Engineer: The site on our target, a single-stranded DNA-binding protein from Flavobacteriaceae, is mostly beta strands, where greasy side chains lie among acidic ones and backbone groups need hydrogen bonds. How does a binder cover such a surface and make up for the water it displaces?

The target sequence is: MGNTPEITNLESSKKVARLSLATNDHYRNQKGESVQDTQWHSLVAWNKQAELIENYVPKGKEIAIEGKLISRSYEDKEGNKRYVTEILVSEILLLGSKD

The starting minibinder, of 75 residues, is: GPPLFLPPNSPDGRVFIFTERISLPVVLHDGTLYFRARGRIHRFPLRSRSTSPRDRLRAVFRQAQEIAAALRLDQ

A model of the two together, with the target as the first chain:
Amino acid sequence: MGNTPEITNLESSKKVARLSLATNDHYRNQKGESVQDTQWHSLVAWNKQAELIENYVPKGKEIAIEGKLISRSYEDKEGNKRYVTEILVSEILLLGSKD
Amino acid sequence: GPPLFLPPNSPDGRVFIFTERISLPVVLHDGTLYFRARGRIHRFPLRSRSTSPRDRLRAVFRQAQEIAAALRLDQ
């Protein structure tokens, strides 16, 4: 499950796509309680992969991606340096049928 | 955001995300697939040796589907 990709066109014909994908782990703990562990992953794709996402990956499209973890920093409104971890996309496989 | 399983500190560390059926992240590092399911980290050697990045993604996806079925993770 993911959000609608955000597409930004930059100077020099560069394009970036950003999207979030969720993963879920379901299990019963030692007390017999059901646990759902949902993690959100921030993905960044450039140029060719960004165009593929823009054209073929609407909200809810089934995909498989490969990438690597990258870190970036920003300064929050209080002036503190913060770090975020993102996945830099290198390959995308479209799953399911397209109509 | 939180780390998936291992920080991939080497150029061989790759992360795979699938949005359907097996909605779990998979890390490939040094020929081994790592993923967390049912609160545990599972390790499987990658069965296919591919030199094409696209073929590698297909192979990892296929193996992850087989593992998820064997572990009944797609129920």

Analyst: Each step changes the binder's running best and is judged against it. All structures and outcomes here are computed, and none is measured.

Engineer: With lysine in place of Arg38 and tyrosine in place of Leu57, is the predicted binding stronger or weaker?

Analyst: Far weaker. Leu57, on the binder's helix, rests against target Ala64 to Glu66 and Glu91 to Leu93, while loop residue Arg38 meets target Asp25 and Tyr27. The variant cannot be placed reliably, so crowding by the larger tyrosine is only a guess.

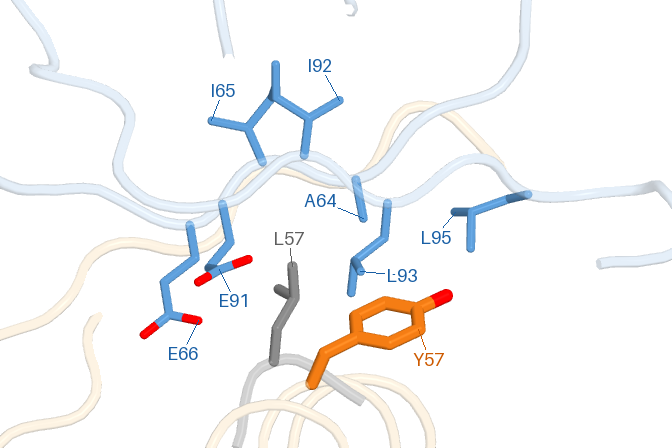
Tyrosine in place of Leu57, old side chain gray and new orange, with target residues including Ala64, Glu66 and Leu93 in blue. Dashes in these pictures mark polar contacts in a single prediction; the text follows the consensus of the predictions, so the two can differ.

Engineer: Is the interaction likely to be reinforced by asparagine in place of Val15 and Leu24, with methionine in place of Ile17?

Analyst: No, likely undermined. The binder's first strand keeps its backbone bonds to target Gly67 and Ile65, and the new Asn24 hydrogen bonds to target Asp25. But methionine loses isoleucine's packing against target Thr23 and Ile65, which suggests a looser fit.

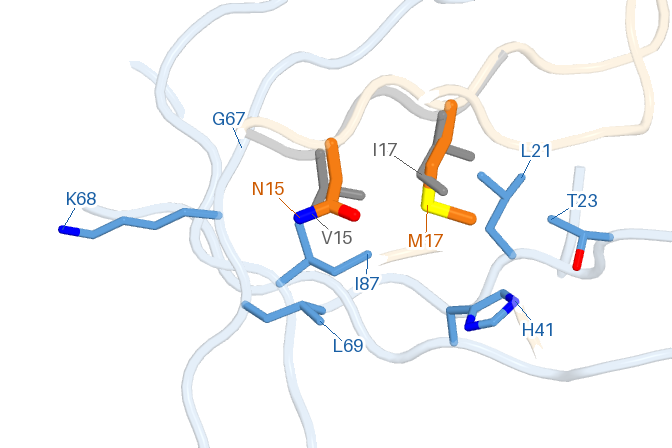
Methionine in place of Ile17 and asparagine in place of Val15, with target Leu21, His41 and Leu69.

Engineer: Following leucine in place of Phe16, alanine in place of Ile17 and tyrosine in place of Phe18, how does the binder compare?

Analyst: It is predicted to bind far worse, with no dependable arrangement. Ile17 fills a patch formed by target Leu21, Thr23, His41, Ile65 and Ile87. Alanine probably leaves it underfilled, though both strand neighbours change too.

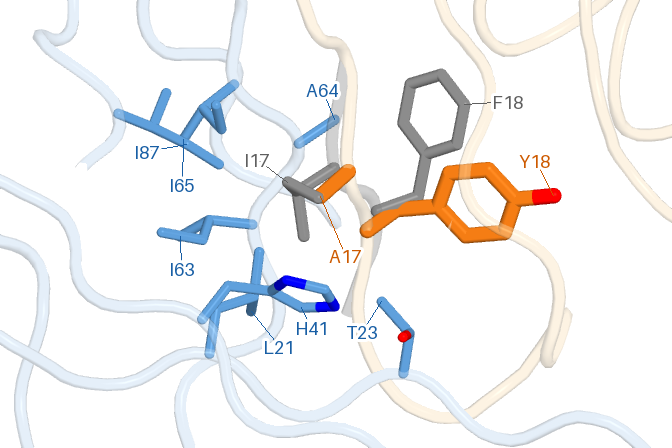
Alanine in place of Ile17 and tyrosine in place of Phe18, with target Leu21, Ala64 and Ile65.

Engineer: Estimate the effect on binding of serine in place of Pro53, tyrosine in place of Arg56 and alanine in place of Leu57.

Analyst: They likely impair it severely, leaving the binder's position uncertain. On the original helix, Pro53 touches target Glu91, Arg56 forms a salt bridge with target Glu66, and Leu57 packs broadly. Removing charge and bulk together plausibly unseats it.

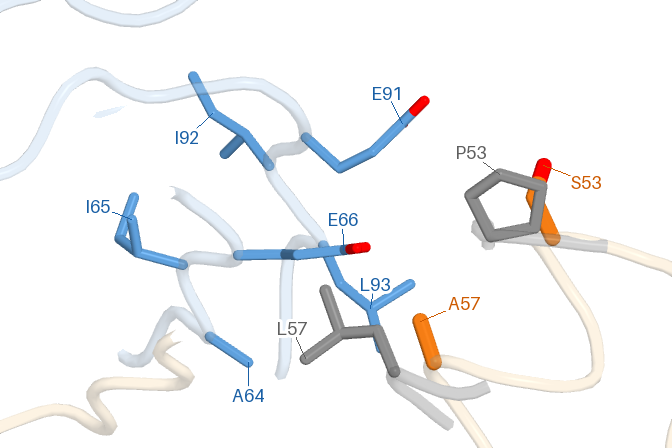
Alanine in place of Leu57 and serine in place of Pro53, with target Glu66, Glu91 and Leu93.

Engineer: Do lysine in place of Leu24, tyrosine in place of Ala37 and proline in place of Arg56 make a stronger binder or a weaker one?

Analyst: A much weaker one in prediction, with no trustworthy placement. Strand residues Leu24 and Ala37 lie by target Asp25, the alanine only grazing it. Proline cannot keep the salt bridge to target Glu66 and may distort the helix.

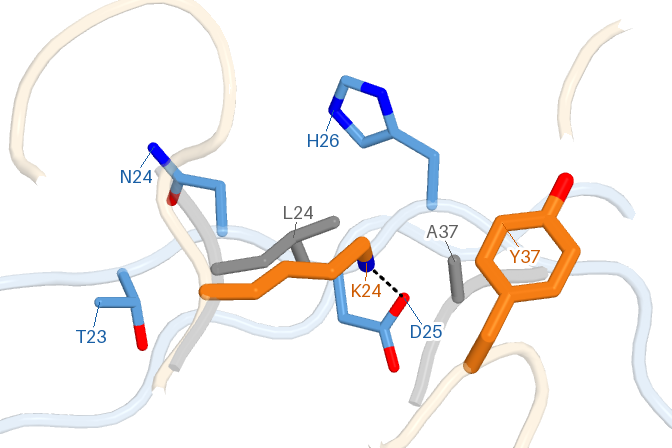
Lysine in place of Leu24 and tyrosine in place of Ala37, with target Thr23 to His26.

Engineer: Are isoleucine in place of Leu24 and lysine in place of Arg54 likely to reinforce the interaction?

Analyst: No, it is likely left about as is, so neither is kept. On the helix, lysine preserves the hydrogen bond to target Ile92's backbone and adds a salt bridge to target Glu91. Isoleucine gives up packing on target Asp25, perhaps cancelling that gain.

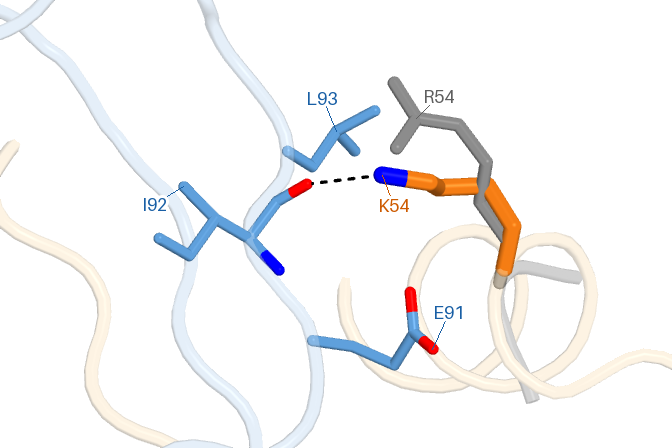
Lysine in place of Arg54, with target Glu91, Ile92 and Leu93.

Engineer: How does binding compare after leucine in place of Arg14, arginine in place of Phe16 and asparagine in place of Glu20?

Analyst: It is predicted to be far worse, and no clear complex emerges. Arg14 and Phe16 both lean on target Glu66, the arginine also pairing with its charge. Disturbing them may outweigh any relief from removing loop residue Glu20's charge beside target Glu62.

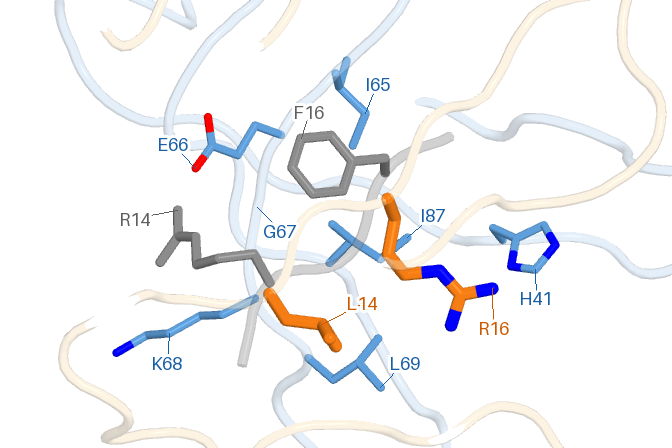
Arginine in place of Phe16 and leucine in place of Arg14, with target Ile65 to Leu69.

Engineer: Would isoleucine in place of Gly39, leucine in place of Arg54 and phenylalanine in place of Leu57 improve, impair or maintain binding?

Analyst: Likely impair it. Phenylalanine reaches the same target residues as Leu57, but Gly39's backbone bond to target Asp25 and Arg54's bond to target Ile92 disappear. Their greasy replacements offer almost no contact, which may explain the decline.

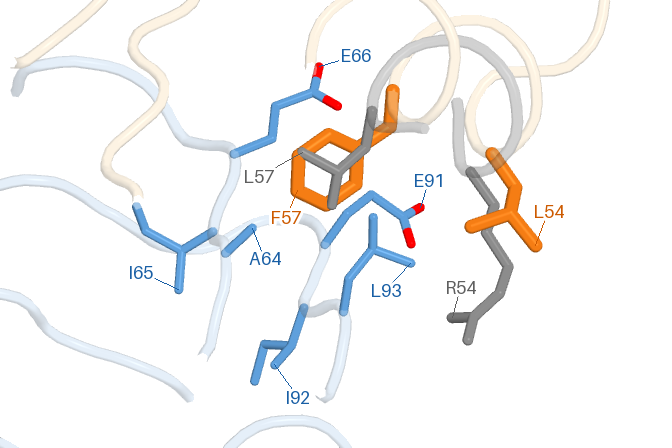
Phenylalanine in place of Leu57 and leucine in place of Arg54, with target Ala64, Ile92 and Leu93.

Engineer: Which describes leucine in place of Ser23, isoleucine in place of Leu24 and phenylalanine in place of Arg54: stronger or weaker?

Analyst: Weaker, as modelled. Ser23, on the second strand, bonds to the backbone of target Ala22 and Asn24, whereas leucine just touches target Met1. Phenylalanine likewise trades a hydrogen bond for contact with target Leu93. Those backbone groups seem to want polar partners.

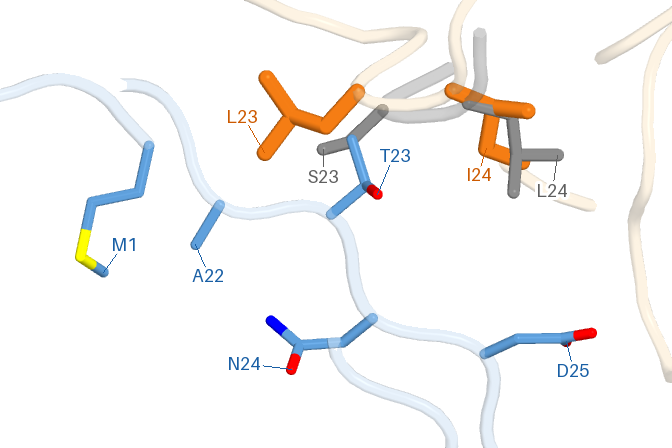
Leucine in place of Ser23 and isoleucine in place of Leu24, with target Met1, Ala22 and Asn24.

Engineer: Is the interaction likely to be reinforced by valine in place of Arg14 and tyrosine in place of Val15?

Analyst: Yes, likely reinforced, and this replaces the start as the running best. The binder shifts. Val14 inherits Val15's backbone bond to target Gly67 and packing on target Leu69, while Tyr15 hydrogen bonds to target Glu66, formerly Arg14's partner. Binder Ile17 leaves target Leu21 and His41, and the binder's amino terminus reaches target Gln39. The strand apparently slides by one residue, so its side chains take on new jobs.

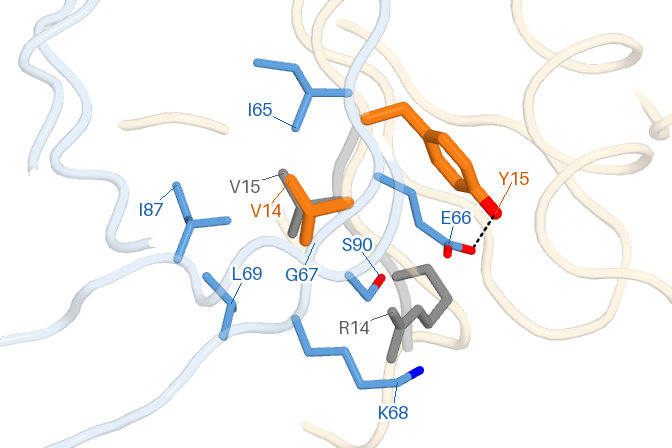
Valine in place of Arg14 and tyrosine in place of Val15, with target Glu66, Gly67 and Leu69.

Engineer: Following leucine in place of Pro3 and asparagine in place of Phe18, how does the binder compare?

Analyst: It is expected to bind far worse. Phe18 now covers target Leu21, Thr23 and Ile63. Asparagine keeps the backbone pairing but packs only against that leucine, perhaps being too short. Loop position 3 stays marginal, while nearby binder Pro2 and Leu6 lose contacts.

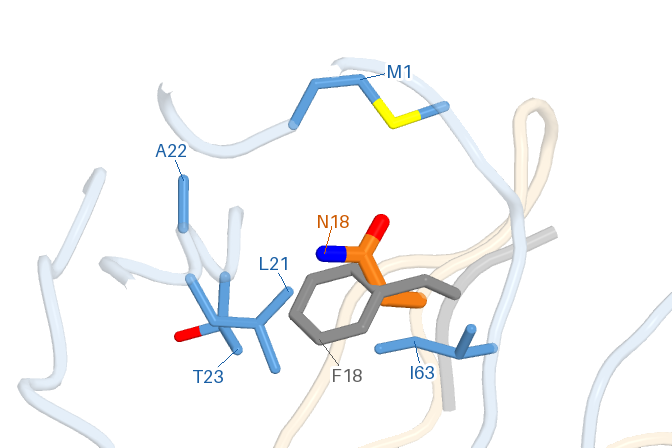
Asparagine in place of Phe18, with target Leu21, Thr23 and Ile63.

Engineer: Estimate what histidine in place of Arg38, lysine in place of Pro53 and methionine in place of Leu57 do to binding.

Analyst: They likely impair it. Histidine keeps the backbone bond to target Asp25, and lysine gains a salt bridge to target Glu66. However, methionine loses target Ile92 and the amino terminus releases target Gln39, losses that may outweigh the new charge pair.

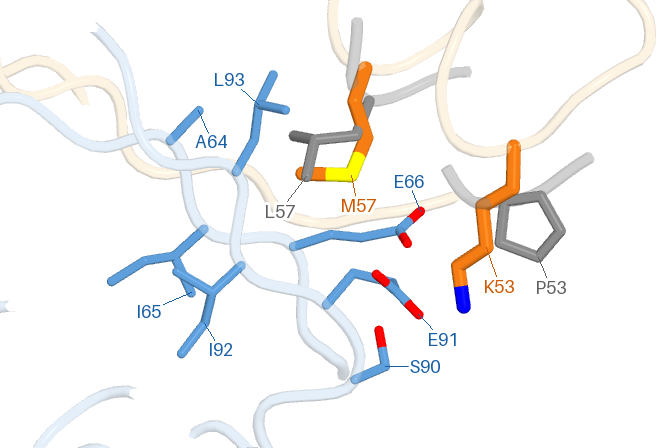
Methionine in place of Leu57 and lysine in place of Pro53, with target Glu66, Glu91 and Ile92.

Engineer: Is the binder stronger or weaker with arginine in place of Pro11, tryptophan in place of Phe18 and glutamine in place of Leu57?

Analyst: Far weaker by prediction, with no reliable geometry. Loop residue Pro11 only brushes target Leu69, so suspicion falls on the others. Tryptophan may be too bulky beside target Leu21, and glutamine too polar against target Ala64 and Leu93.

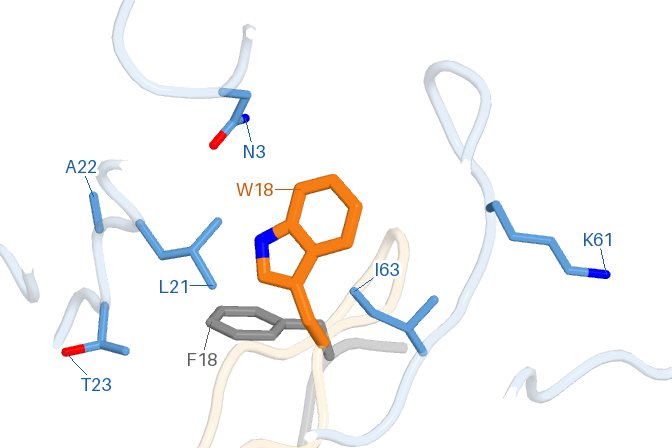
Tryptophan in place of Phe18, with target Leu21, Thr23 and Ile63.

Engineer: Would lysine in place of Gly1, glutamate in place of Phe18 and leucine in place of Arg38 reinforce the interaction?

Analyst: No, they likely undermine it. The amino terminus loses target Gln39, though Leu38 retains the backbone bond to target Asp25. Glutamate reaches target Leu21 and Ile63 but loses target Thr23, and a charge among greasy side chains is probably costly.

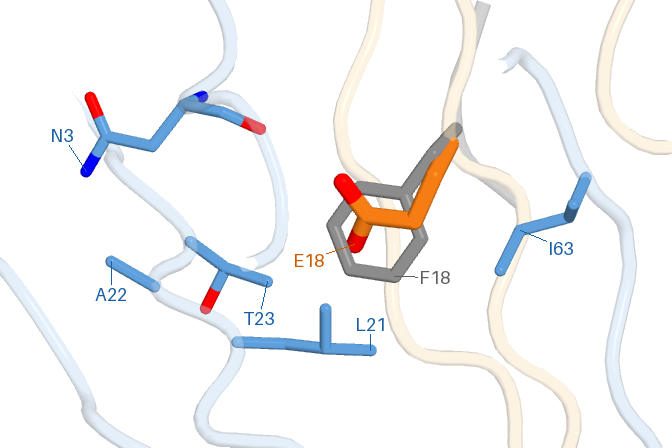
Glutamate in place of Phe18, with target Leu21, Ala22 and Ile63.

Engineer: After glutamine in place of Phe18, lysine in place of Arg21 and asparagine in place of Ser23, how does binding compare?

Analyst: It is predicted to be better, and all three changes carry forward. Glutamine packs on the same residues as glutamate, but its neutral amide can donate a hydrogen bond, and it bonds to target Ala22's backbone. Asn23 bonds to target Asn24's backbone, where serine rested on target Thr23. Loop position 21 makes no lasting contact either way, so the amides are the likelier contributors.

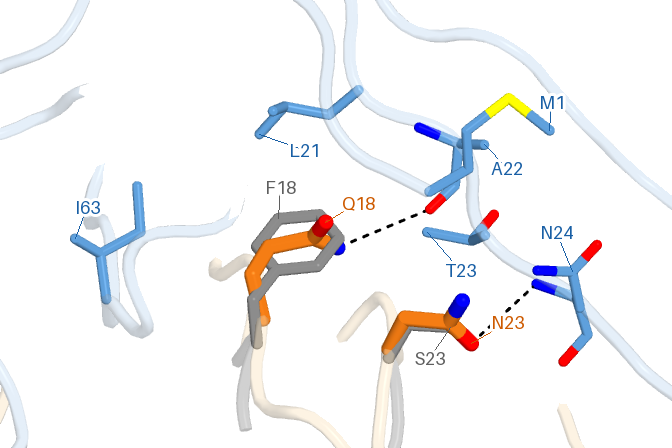
Glutamine in place of Phe18 and asparagine in place of Ser23, with target Leu21, Ala22 and Asn24.

Engineer: Do isoleucine in place of Leu24 and threonine in place of Arg38 improve, impair or maintain binding?

Analyst: They likely maintain it, and the running best stays. Position 24 hardly meets the target before or after. Position 38 bonds to target Asp25 through its backbone, which threonine also supplies.

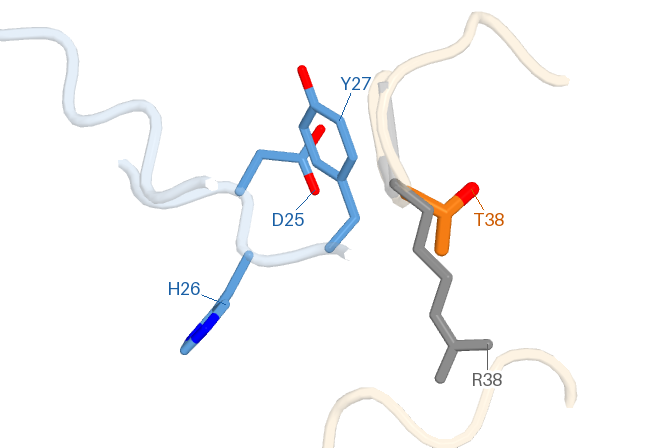
Threonine in place of Arg38, with target Asp25, His26 and Tyr27.

Engineer: With valine in place of Tyr15, tyrosine in place of His42 and alanine in place of Asp55, is binding stronger or weaker?

Analyst: Stronger, as computed, making this the running best. Valine still lies against target Glu66, without tyrosine's hydrogen bond. Positions 42, on the fourth strand, and 55, on the helix, have no persistent target contact. Elsewhere, binder Arg36 gains a salt bridge with target Asp37 and binder Asn23 bonds to target Ala22, while the helix loses some contacts. The cause remains unclear.

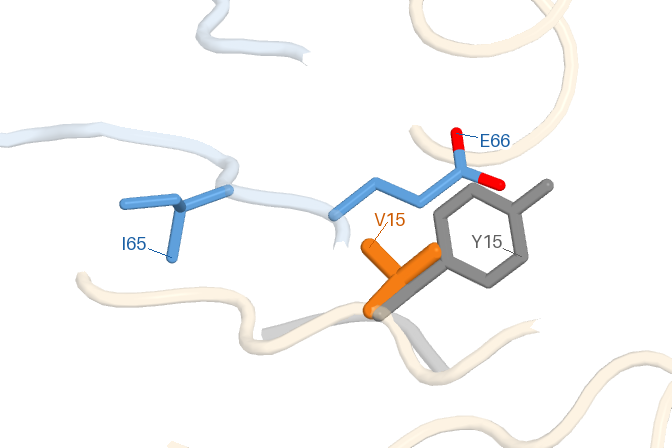
Valine in place of Tyr15, with target Ile65 and Glu66.

Engineer: Is the interaction likely reinforced by arginine in place of Pro25, threonine in place of Arg56 and phenylalanine in place of Arg58?

Analyst: No, likely about unchanged, so none is kept. Strand position 25 exchanges target Thr23 for target Gln39 and His41. On the helix, position 56 has little contact to lose, and phenylalanine meets target Leu93 as arginine does. Binder Asn23 loses its backbone pairing, so gains and losses may balance.

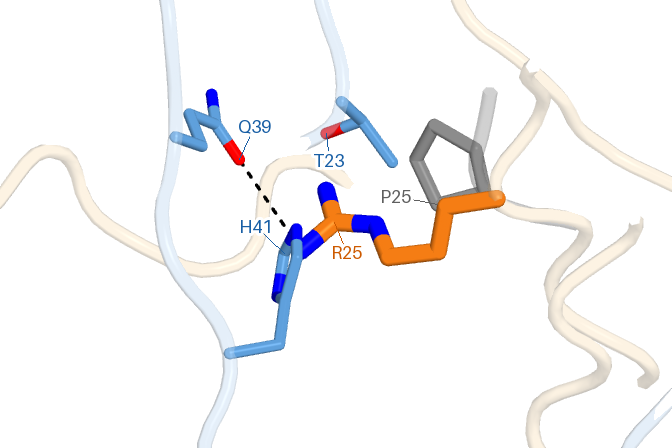
Arginine in place of Pro25, with target Thr23, Gln39 and His41.

Engineer: Which design is best overall?

Analyst: The one carrying Val14, Gln18, Lys21, Asn23, Tyr42 and Ala55, with Val15 restored. It is predicted to bind far better than the start, through a confidently modelled interface.

Its sequence is: GPPLFLPPNSPDGVVFIQTEKINLPVVLHDGTLYFRARGRIYRFPLRSRSTSPRARLRAVFRQAQEIAAALRLDQ

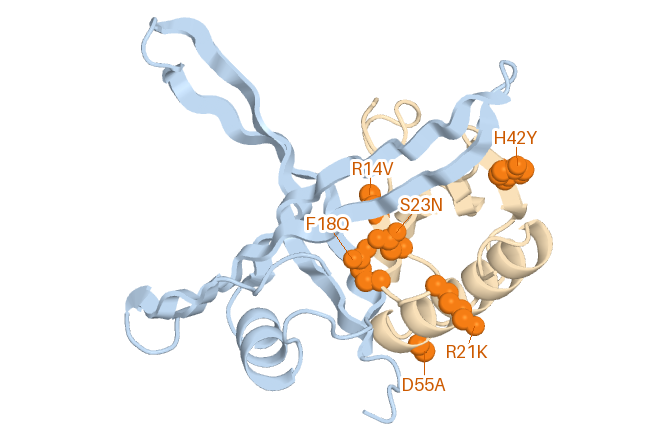
The final complex, target pale blue and binder pale orange, with side chains that differ from the start as orange spheres.

Engineer: What does this target want from a binder?

Analyst: The predictions favor a strand paired with the backbone of target Ile63, Ile65 and Gly67. Along it, compact Val14 covers target Leu69, aromatic Phe16 fills the largely greasy patch first occupied by binder Ile17, and Gln18 combines packing with a neutral hydrogen bond donor. Polar Asn23 serves the backbone of target Ala22 and Asn24, while the binder's backbone at 38 and 39 holds target Asp25. On the helix, hydrophobic Leu57 and Phe61 cover the area around target Leu93. Binder Arg36 and Arg54 pair with target Asp37 and Glu91.

The predictions lean against replacing Leu57 or Gly39, against a greasy residue at 23, and against short, acidic or oversized side chains at 18. Every step combines changes, so each of these preferences is an inference.